The target is an acetyltransferase (GNAT) family protein from Pseudonocardiaceae.

Target sequence: MDAITELELLCADAWPALVDERLGQWRLRAAGGFTGRANSALTTGDPGMPISAALATNAAFAARHAIEPAAHVTQGSETERQIREAGWQPATDHPGGAESQVMTGPLPDGEALGEVLDKPSRQWWELAVGEPTAAQRHVLGTGPLLGFGYVERMAVVRGCIVDTTLHISRLAVAPEQRRQGVAKRLLATLGAWARERGADRAVLQVATHNTAAIRLYEGLGFAEHHRYGYWRPRSYRL

Starting minibinder sequence: MIKLKDFLEKIEEFKSYQFFDEDGPQIFLVFKDGSKLQLILPADPEKPDLYIEPLSENKVIIKSGGKENEVNLEDVEKIVRR

All structures, and all effects of a change on binding, are computed rather than measured.

## Round 1: S16G + F19Y

The pair S16G + F19Y gives a better predicted binder than the starting design and becomes the current lead. In the binder's first helix, S16 rests against target P175, whereas glycine only grazes that region. In the following loop, Y19 keeps the phenylalanine's contacts with target R170, A172 and N210 and adds a hydrogen bond to R170. The new hydroxyl is a plausible source of the gain, although this round cannot separate the two changes.

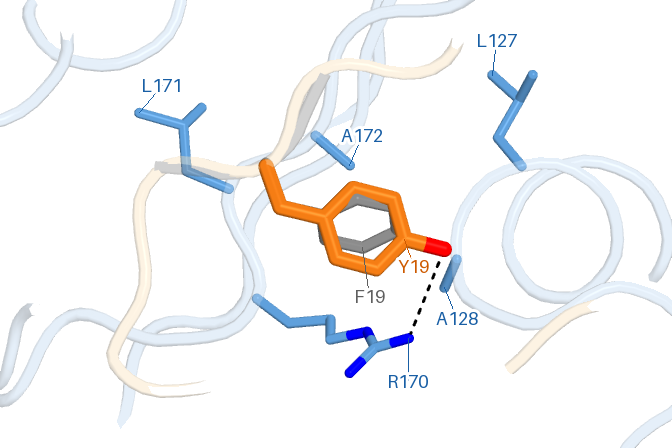
F19Y, with the old side chain in gray, the new one in orange, and target residues including A128, R170 and A172 in blue. Dashes in these pictures mark polar contacts in a single prediction; a bond that most other predictions lack is treated as absent in the text.

## Round 2: E46D

E46D leaves predicted binding about the same and is not kept. The binder's loop glutamate forms a salt bridge with target R179, while the shorter aspartate finds no steady partner. That bridge appears to contribute little in this setting.

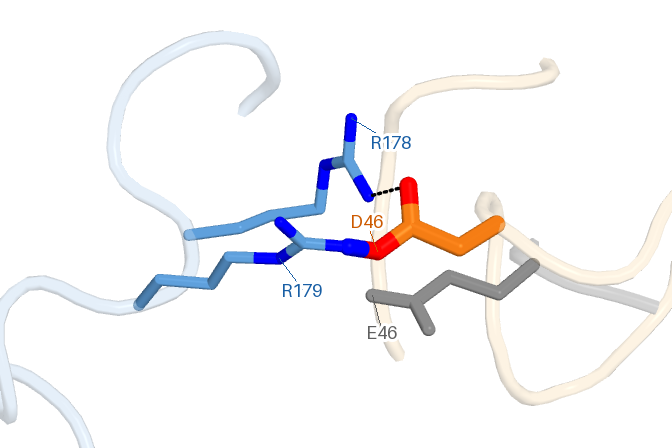
E46D beside target R178 and R179.

## Round 3: I40K

I40K is predicted to boost binding and is carried forward. On the binder's second strand, isoleucine hardly reaches target P95, but lysine lies against it, despite approaching the like charge of target R232. Binder P42 also meets P95, and binder E22 gains a hydrogen bond to target S100, while a few contacts elsewhere lapse. The benefit may come from a small adjustment in how the binder sits.

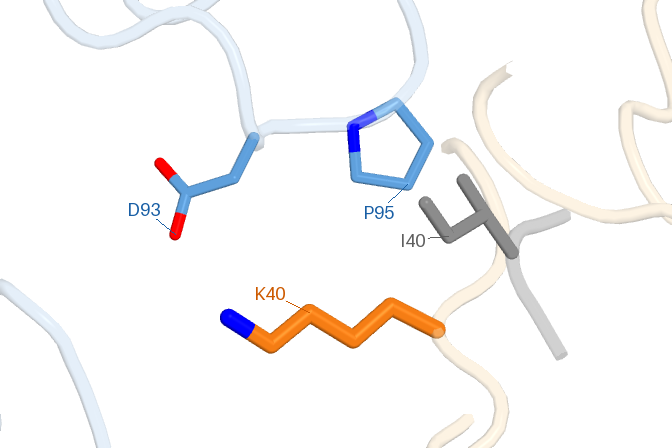
I40K near target D93 and P95.

## Round 4: F20A

The calculation disfavors F20A. From the binder's loop, F20 fills a largely hydrophobic pocket lined by target L171, V173, A183, A213, L216 and Y217. Alanine preserves the backbone hydrogen bonds but no longer reaches V173, A183 or L216, so the loss probably reflects an underfilled pocket.

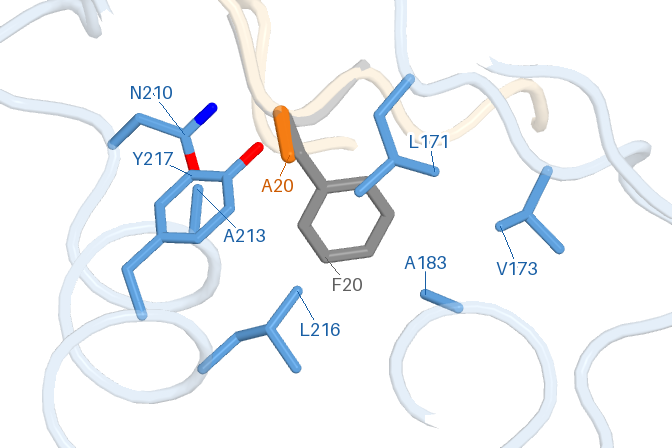
F20A among target L171, V173, A183, A213, L216 and Y217.

## Round 5: Y19F

The reversion Y19F yields a poorer predicted binder, and tyrosine stays. In the current lead, Y19 hydrogen-bonds to target R170 and the backbone of target A128. Phenylalanine still lies against R170 and A172 but cannot make those bonds. Because only the hydroxyl is removed, this result supports its proposed role in round 1.

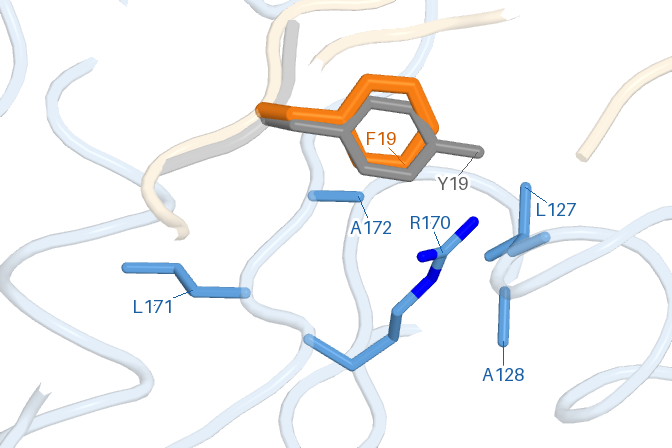
Y19F with target A128, R170 and A172.

## Round 6: G16L + K47N

With G16L + K47N, the design is less likely to bind, by the model, and both changes are dropped. Leucine settles against target P175, which glycine only brushes, while asparagine gives up the loop lysine's faint contact with target H209 and T211. Binder E22 also loses target S100. Either change could be responsible, and the added hydrophobic contact is not enough to make the pair favorable.

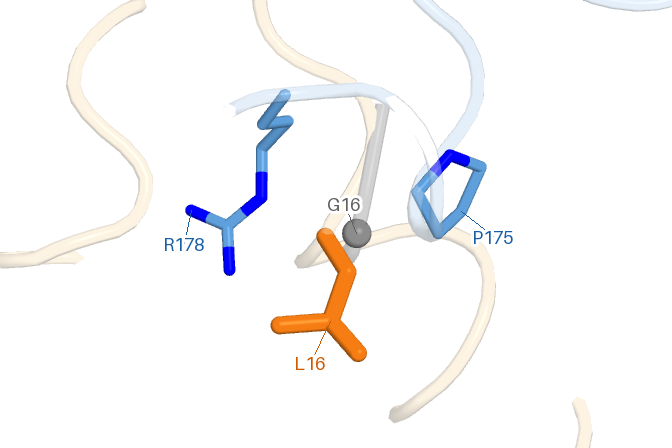
G16L beside target P175 and R178.

## Round 7: Y17V

Y17V makes no appreciable difference to predicted binding, so the current lead stands. The binder's loop tyrosine lies over target A174 and P175, and valine keeps P175 while exchanging A174 for L127. An aromatic ring therefore seems dispensable here if a branched hydrophobic group takes its place.

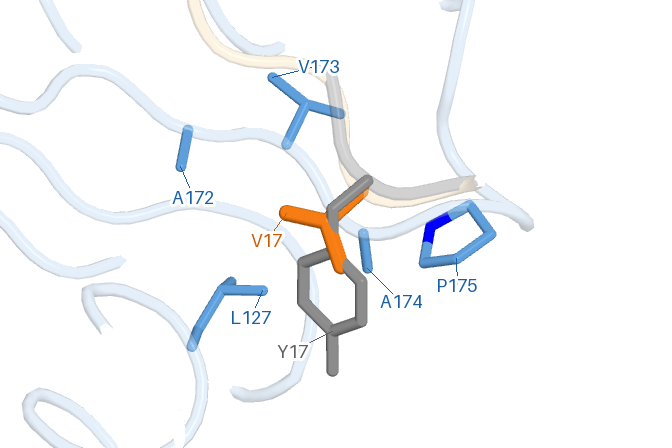
Y17V with target L127, A174 and P175.

## Round 8: F20V + E22L + K47R + R82K

The combination F20V + E22L + K47R + R82K is strongly disfavored by the calculation. The binder cannot be placed reliably, so its new contacts are unknown. In the current lead, F20 fills the pocket, and E22 forms a salt bridge with target R37 and hydrogen bonds with target S100, Y228 and Y230. Binder K47 is marginal, and binder R82 lies along target E131, T133 and Q136. Shrinking the ring and removing the carboxylate are the likeliest causes, though neither is isolated here.

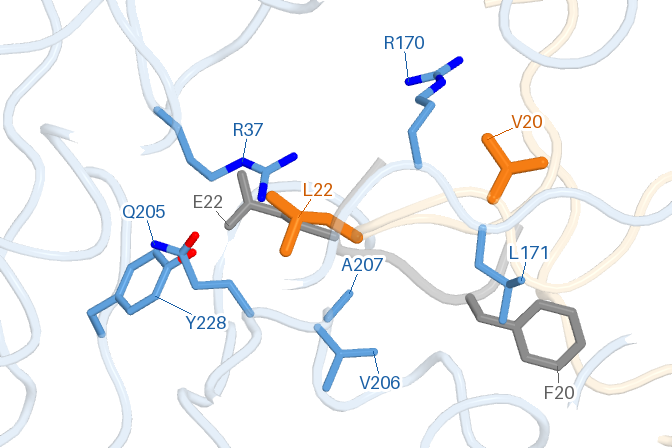
E22L and F20V with target R37, R170, L171, Q205 and Y228.

## Round 9: D21A

D21A is predicted to diminish binding sharply. The binder's loop aspartate forms a salt bridge with target R37 and a hydrogen bond to the backbone of target R170, while its own backbone pairs with target A207. Alanine retains only glancing contacts, and binder Y19 and E22 lose their bonds to target A128 and S100, respectively. The carboxylate seems both to anchor the loop and to position its neighbors.

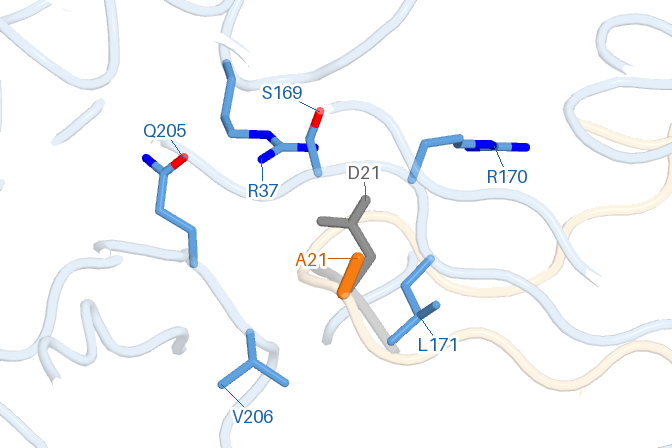
D21A near target R37, S169, R170 and Q205.

## Round 10: Y17M + D21L

Y17M + D21L produces a much poorer predicted binder. Methionine keeps the tyrosine's contacts with target A174 and P175 and adds V173. Leucine merely leans on target R170, without the aspartate's salt bridge or hydrogen bonds. Given round 9, the missing carboxylate is the probable cause, although a cost from methionine cannot be excluded.

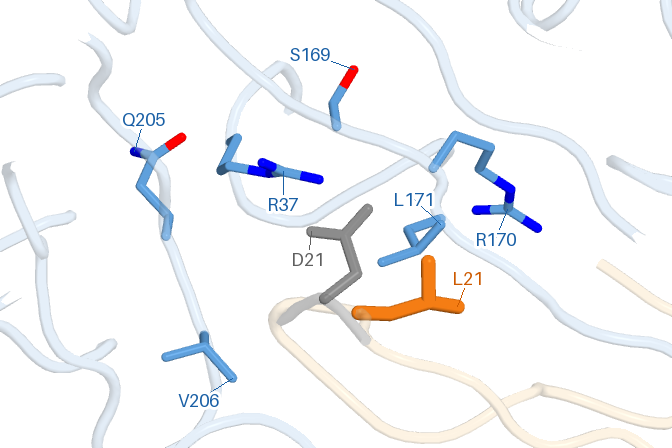
D21L near target R37, R170 and L171.

## Round 11: R81W

By the model, R81W makes the design far less likely to bind. On the binder's sixth strand, arginine hydrogen-bonds to the backbone of target E126 and L127. Tryptophan instead covers target L127, V129 and G130 and bonds to the V129 backbone, while binder Y19 loses its bond to target A128 and its packing against R170. This stretch of backbone apparently suits a flexible, charged donor better than a bulky ring.

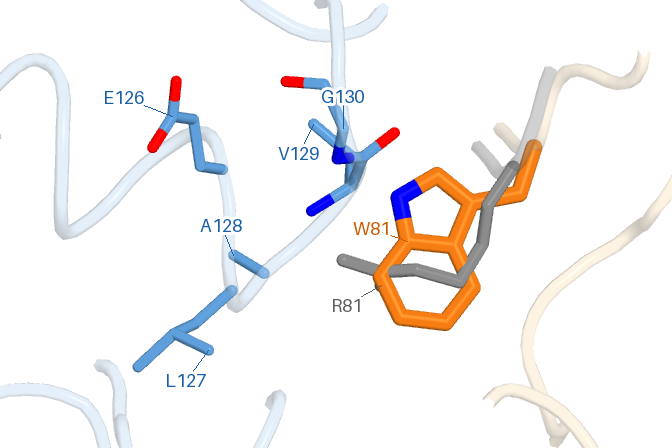
R81W along target residues E126 to G130.

## Round 12: Y17A

The calculation heavily disfavors Y17A. Where tyrosine covers target A174 and P175, alanine only skims V173 and P175, and more distant contacts also disappear, including a salt bridge from binder K78 to target E131. Since valine is tolerated, position 17 seems to need more nonpolar bulk than a methyl group provides.

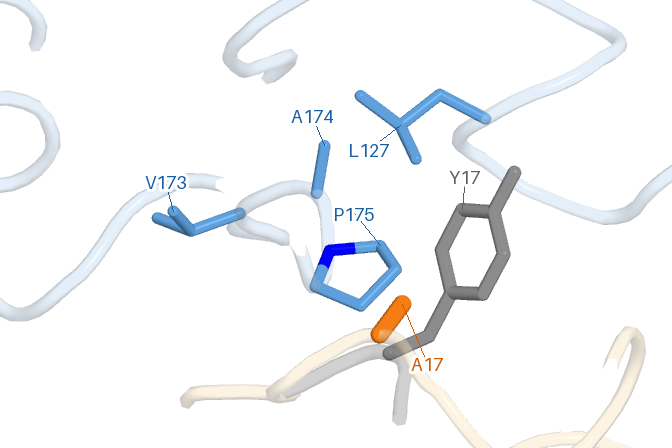
Y17A with target L127, V173, A174 and P175.

## Round 13: Y17R

Y17R is predicted to diminish binding greatly. Arginine leaves target A174 and P175 for L127, lying against it and bonding to its backbone. Binder Y19 loses its bond to target A128, and binder D21 its backbone pairing with target A207. Size alone is evidently insufficient, and a charged group at this position may unsettle the rest of the loop.

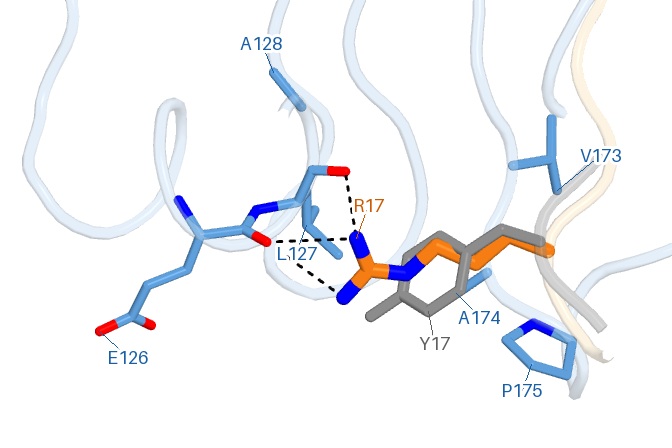
Y17R with target E126, L127, A174 and P175.

## Round 14: Q18H

The calculation is essentially indifferent to Q18H, and glutamine is retained. Histidine loses the contact with target R178 but preserves the backbone hydrogen bond to target V173. This loop position probably contributes more through its main chain than through its side chain.

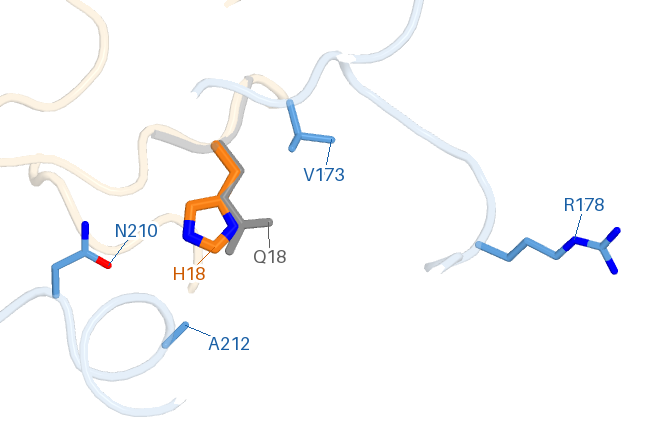
Q18H beside target V173 and R178.

## Round 15: A43P

A43P is favored by the calculation and joins the current lead. In the loop after the binder's second strand, alanine touches target N210 and makes a backbone hydrogen bond to target H209. Proline gives up that bond but fits against both residues. Nearby, binder E46 gains a salt bridge with target R179, and binder K47 a hydrogen bond to target T211. Proline restricts the backbone and may hold this loop in a shape that suits the target.

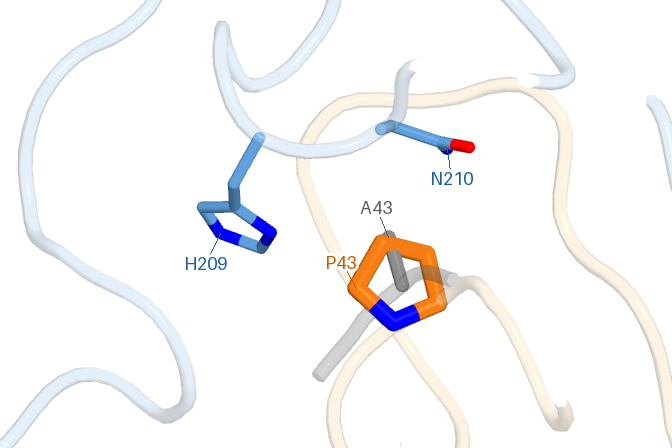
A43P beside target H209 and N210.

## Round 16: K15A + K36E + E46D + G65N

Together, K15A + K36E + E46D + G65N make a better predicted binder, and all four are carried forward. Binder positions 15, in the first helix, and 36, on the second strand, have no lasting target contact before or after. D46 keeps the salt bridges to target R178 and R179 that glutamate makes by this stage. In another binder loop, N65 reaches target D93 and P95, which glycine does not, and hydrogen-bonds to the D93 backbone. This new contact is an attractive explanation, but G65N is never tested alone.

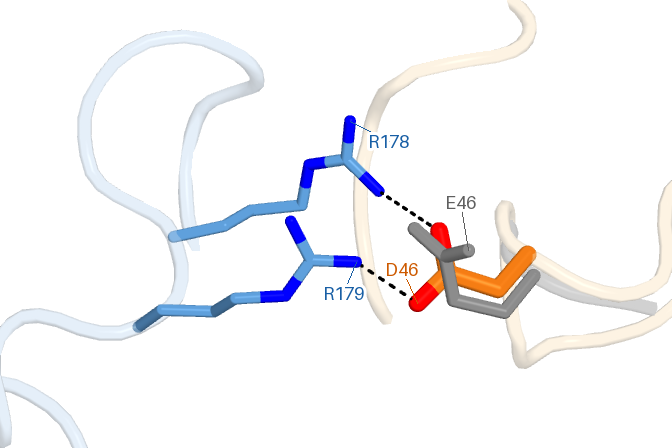
E46D with target R178 and R179.

## Round 17: P45D

With P45D, the design is much less likely to bind, by the model. The binder's loop proline rests on target R178, whereas aspartate makes no stable contact despite its complementary charge. Binder D46 loses its salt bridge to R178, and binder K47 its hydrogen bonds to target H209 and T211. As at position 43, proline may serve to set the shape of the loop.

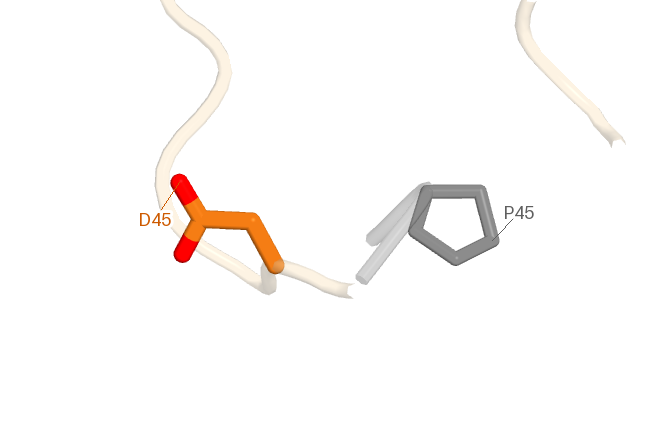
P45D, with the old binder laid onto the new pose and no target residue near enough to be drawn.

## Round 18: Q18S + F20I + D21L + E22D

Q18S + F20I + D21L + E22D is predicted to diminish binding severely and is discarded. Serine preserves the contacts of Q18, but isoleucine fills less of the pocket, missing target V173 and A183. L21 trades the aspartate's polar bonds for packing against target I168, S169, L171, L204 and Y217. D22 forms salt bridges with target R37 and R170 but lacks the glutamate's hydrogen bonds to S100, Y228 and Y230. The cost cannot be apportioned, although every design lacking D21 fares far worse than the lead it comes from.

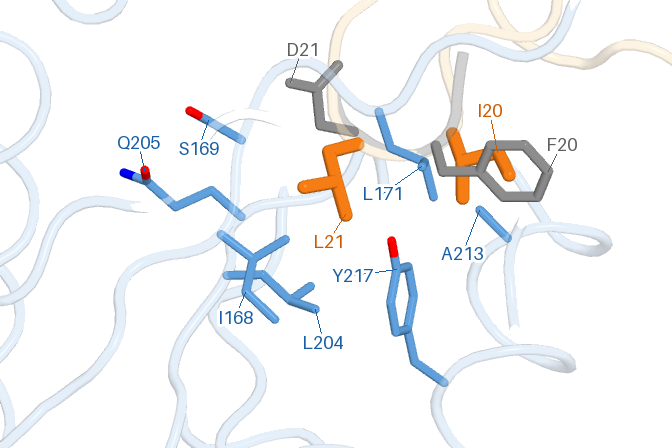
F20I and D21L among target I168, L171, L204, A213 and Y217.

## The final design and what the target favors

The best design overall is that of round 16, a far better predicted binder than the start, with a confidently modelled interface. It carries K15A + S16G + F19Y + K36E + I40K + A43P + E46D + G65N.

Final sequence: MIKLKDFLEKIEEFAGYQYFDEDGPQIFLVFKDGSELQLKLPPDPDKPDLYIEPLSENKVIIKSNGKENEVNLEDVEKIVRR

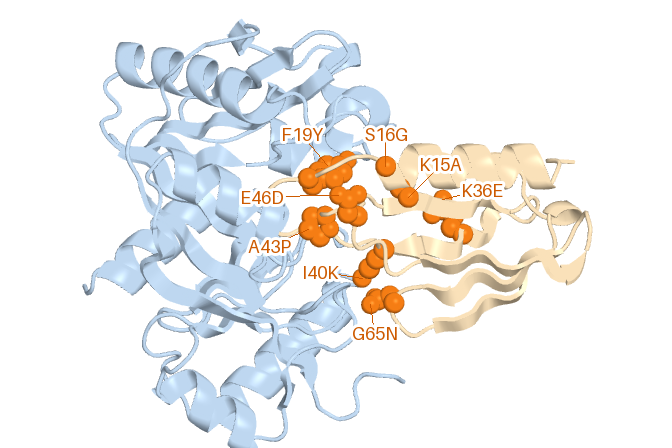
The final complex, with the target in pale blue, the binder in pale orange and the side chains that differ from the start as orange spheres.

The predictions favor an interface centered on binder residues 17 to 23. Position 17 calls for a hydrophobic side chain larger than alanine, such as tyrosine or valine, against target P175. Position 19 prefers tyrosine, whose hydroxyl can reach target A128 or R170, and position 20 a large hydrophobic ring for the pocket around target L171, L216 and Y217. Aspartate at 21, paired with target R37, is the clearest polar requirement. Binder E22 and D23 engage the same arginine, though neither is tested alone, while position 18 accepts histidine with its backbone bond intact.

Around this core, the calculation favors arginine at binder position 81 for the backbone of target E126 and L127, lysine at 40 beside target P95, and prolines at 43 and 45 in the loop facing target H209 and R178. Asparagine at 65 may help, and either acidic residue serves at 46. The changes to avoid, by the model, are trimming 17 or 20 to alanine, placing arginine at 17, removing the hydroxyl at 19 or the carboxylate at 21, exchanging P45 for aspartate, and replacing R81 with a bulky aromatic residue.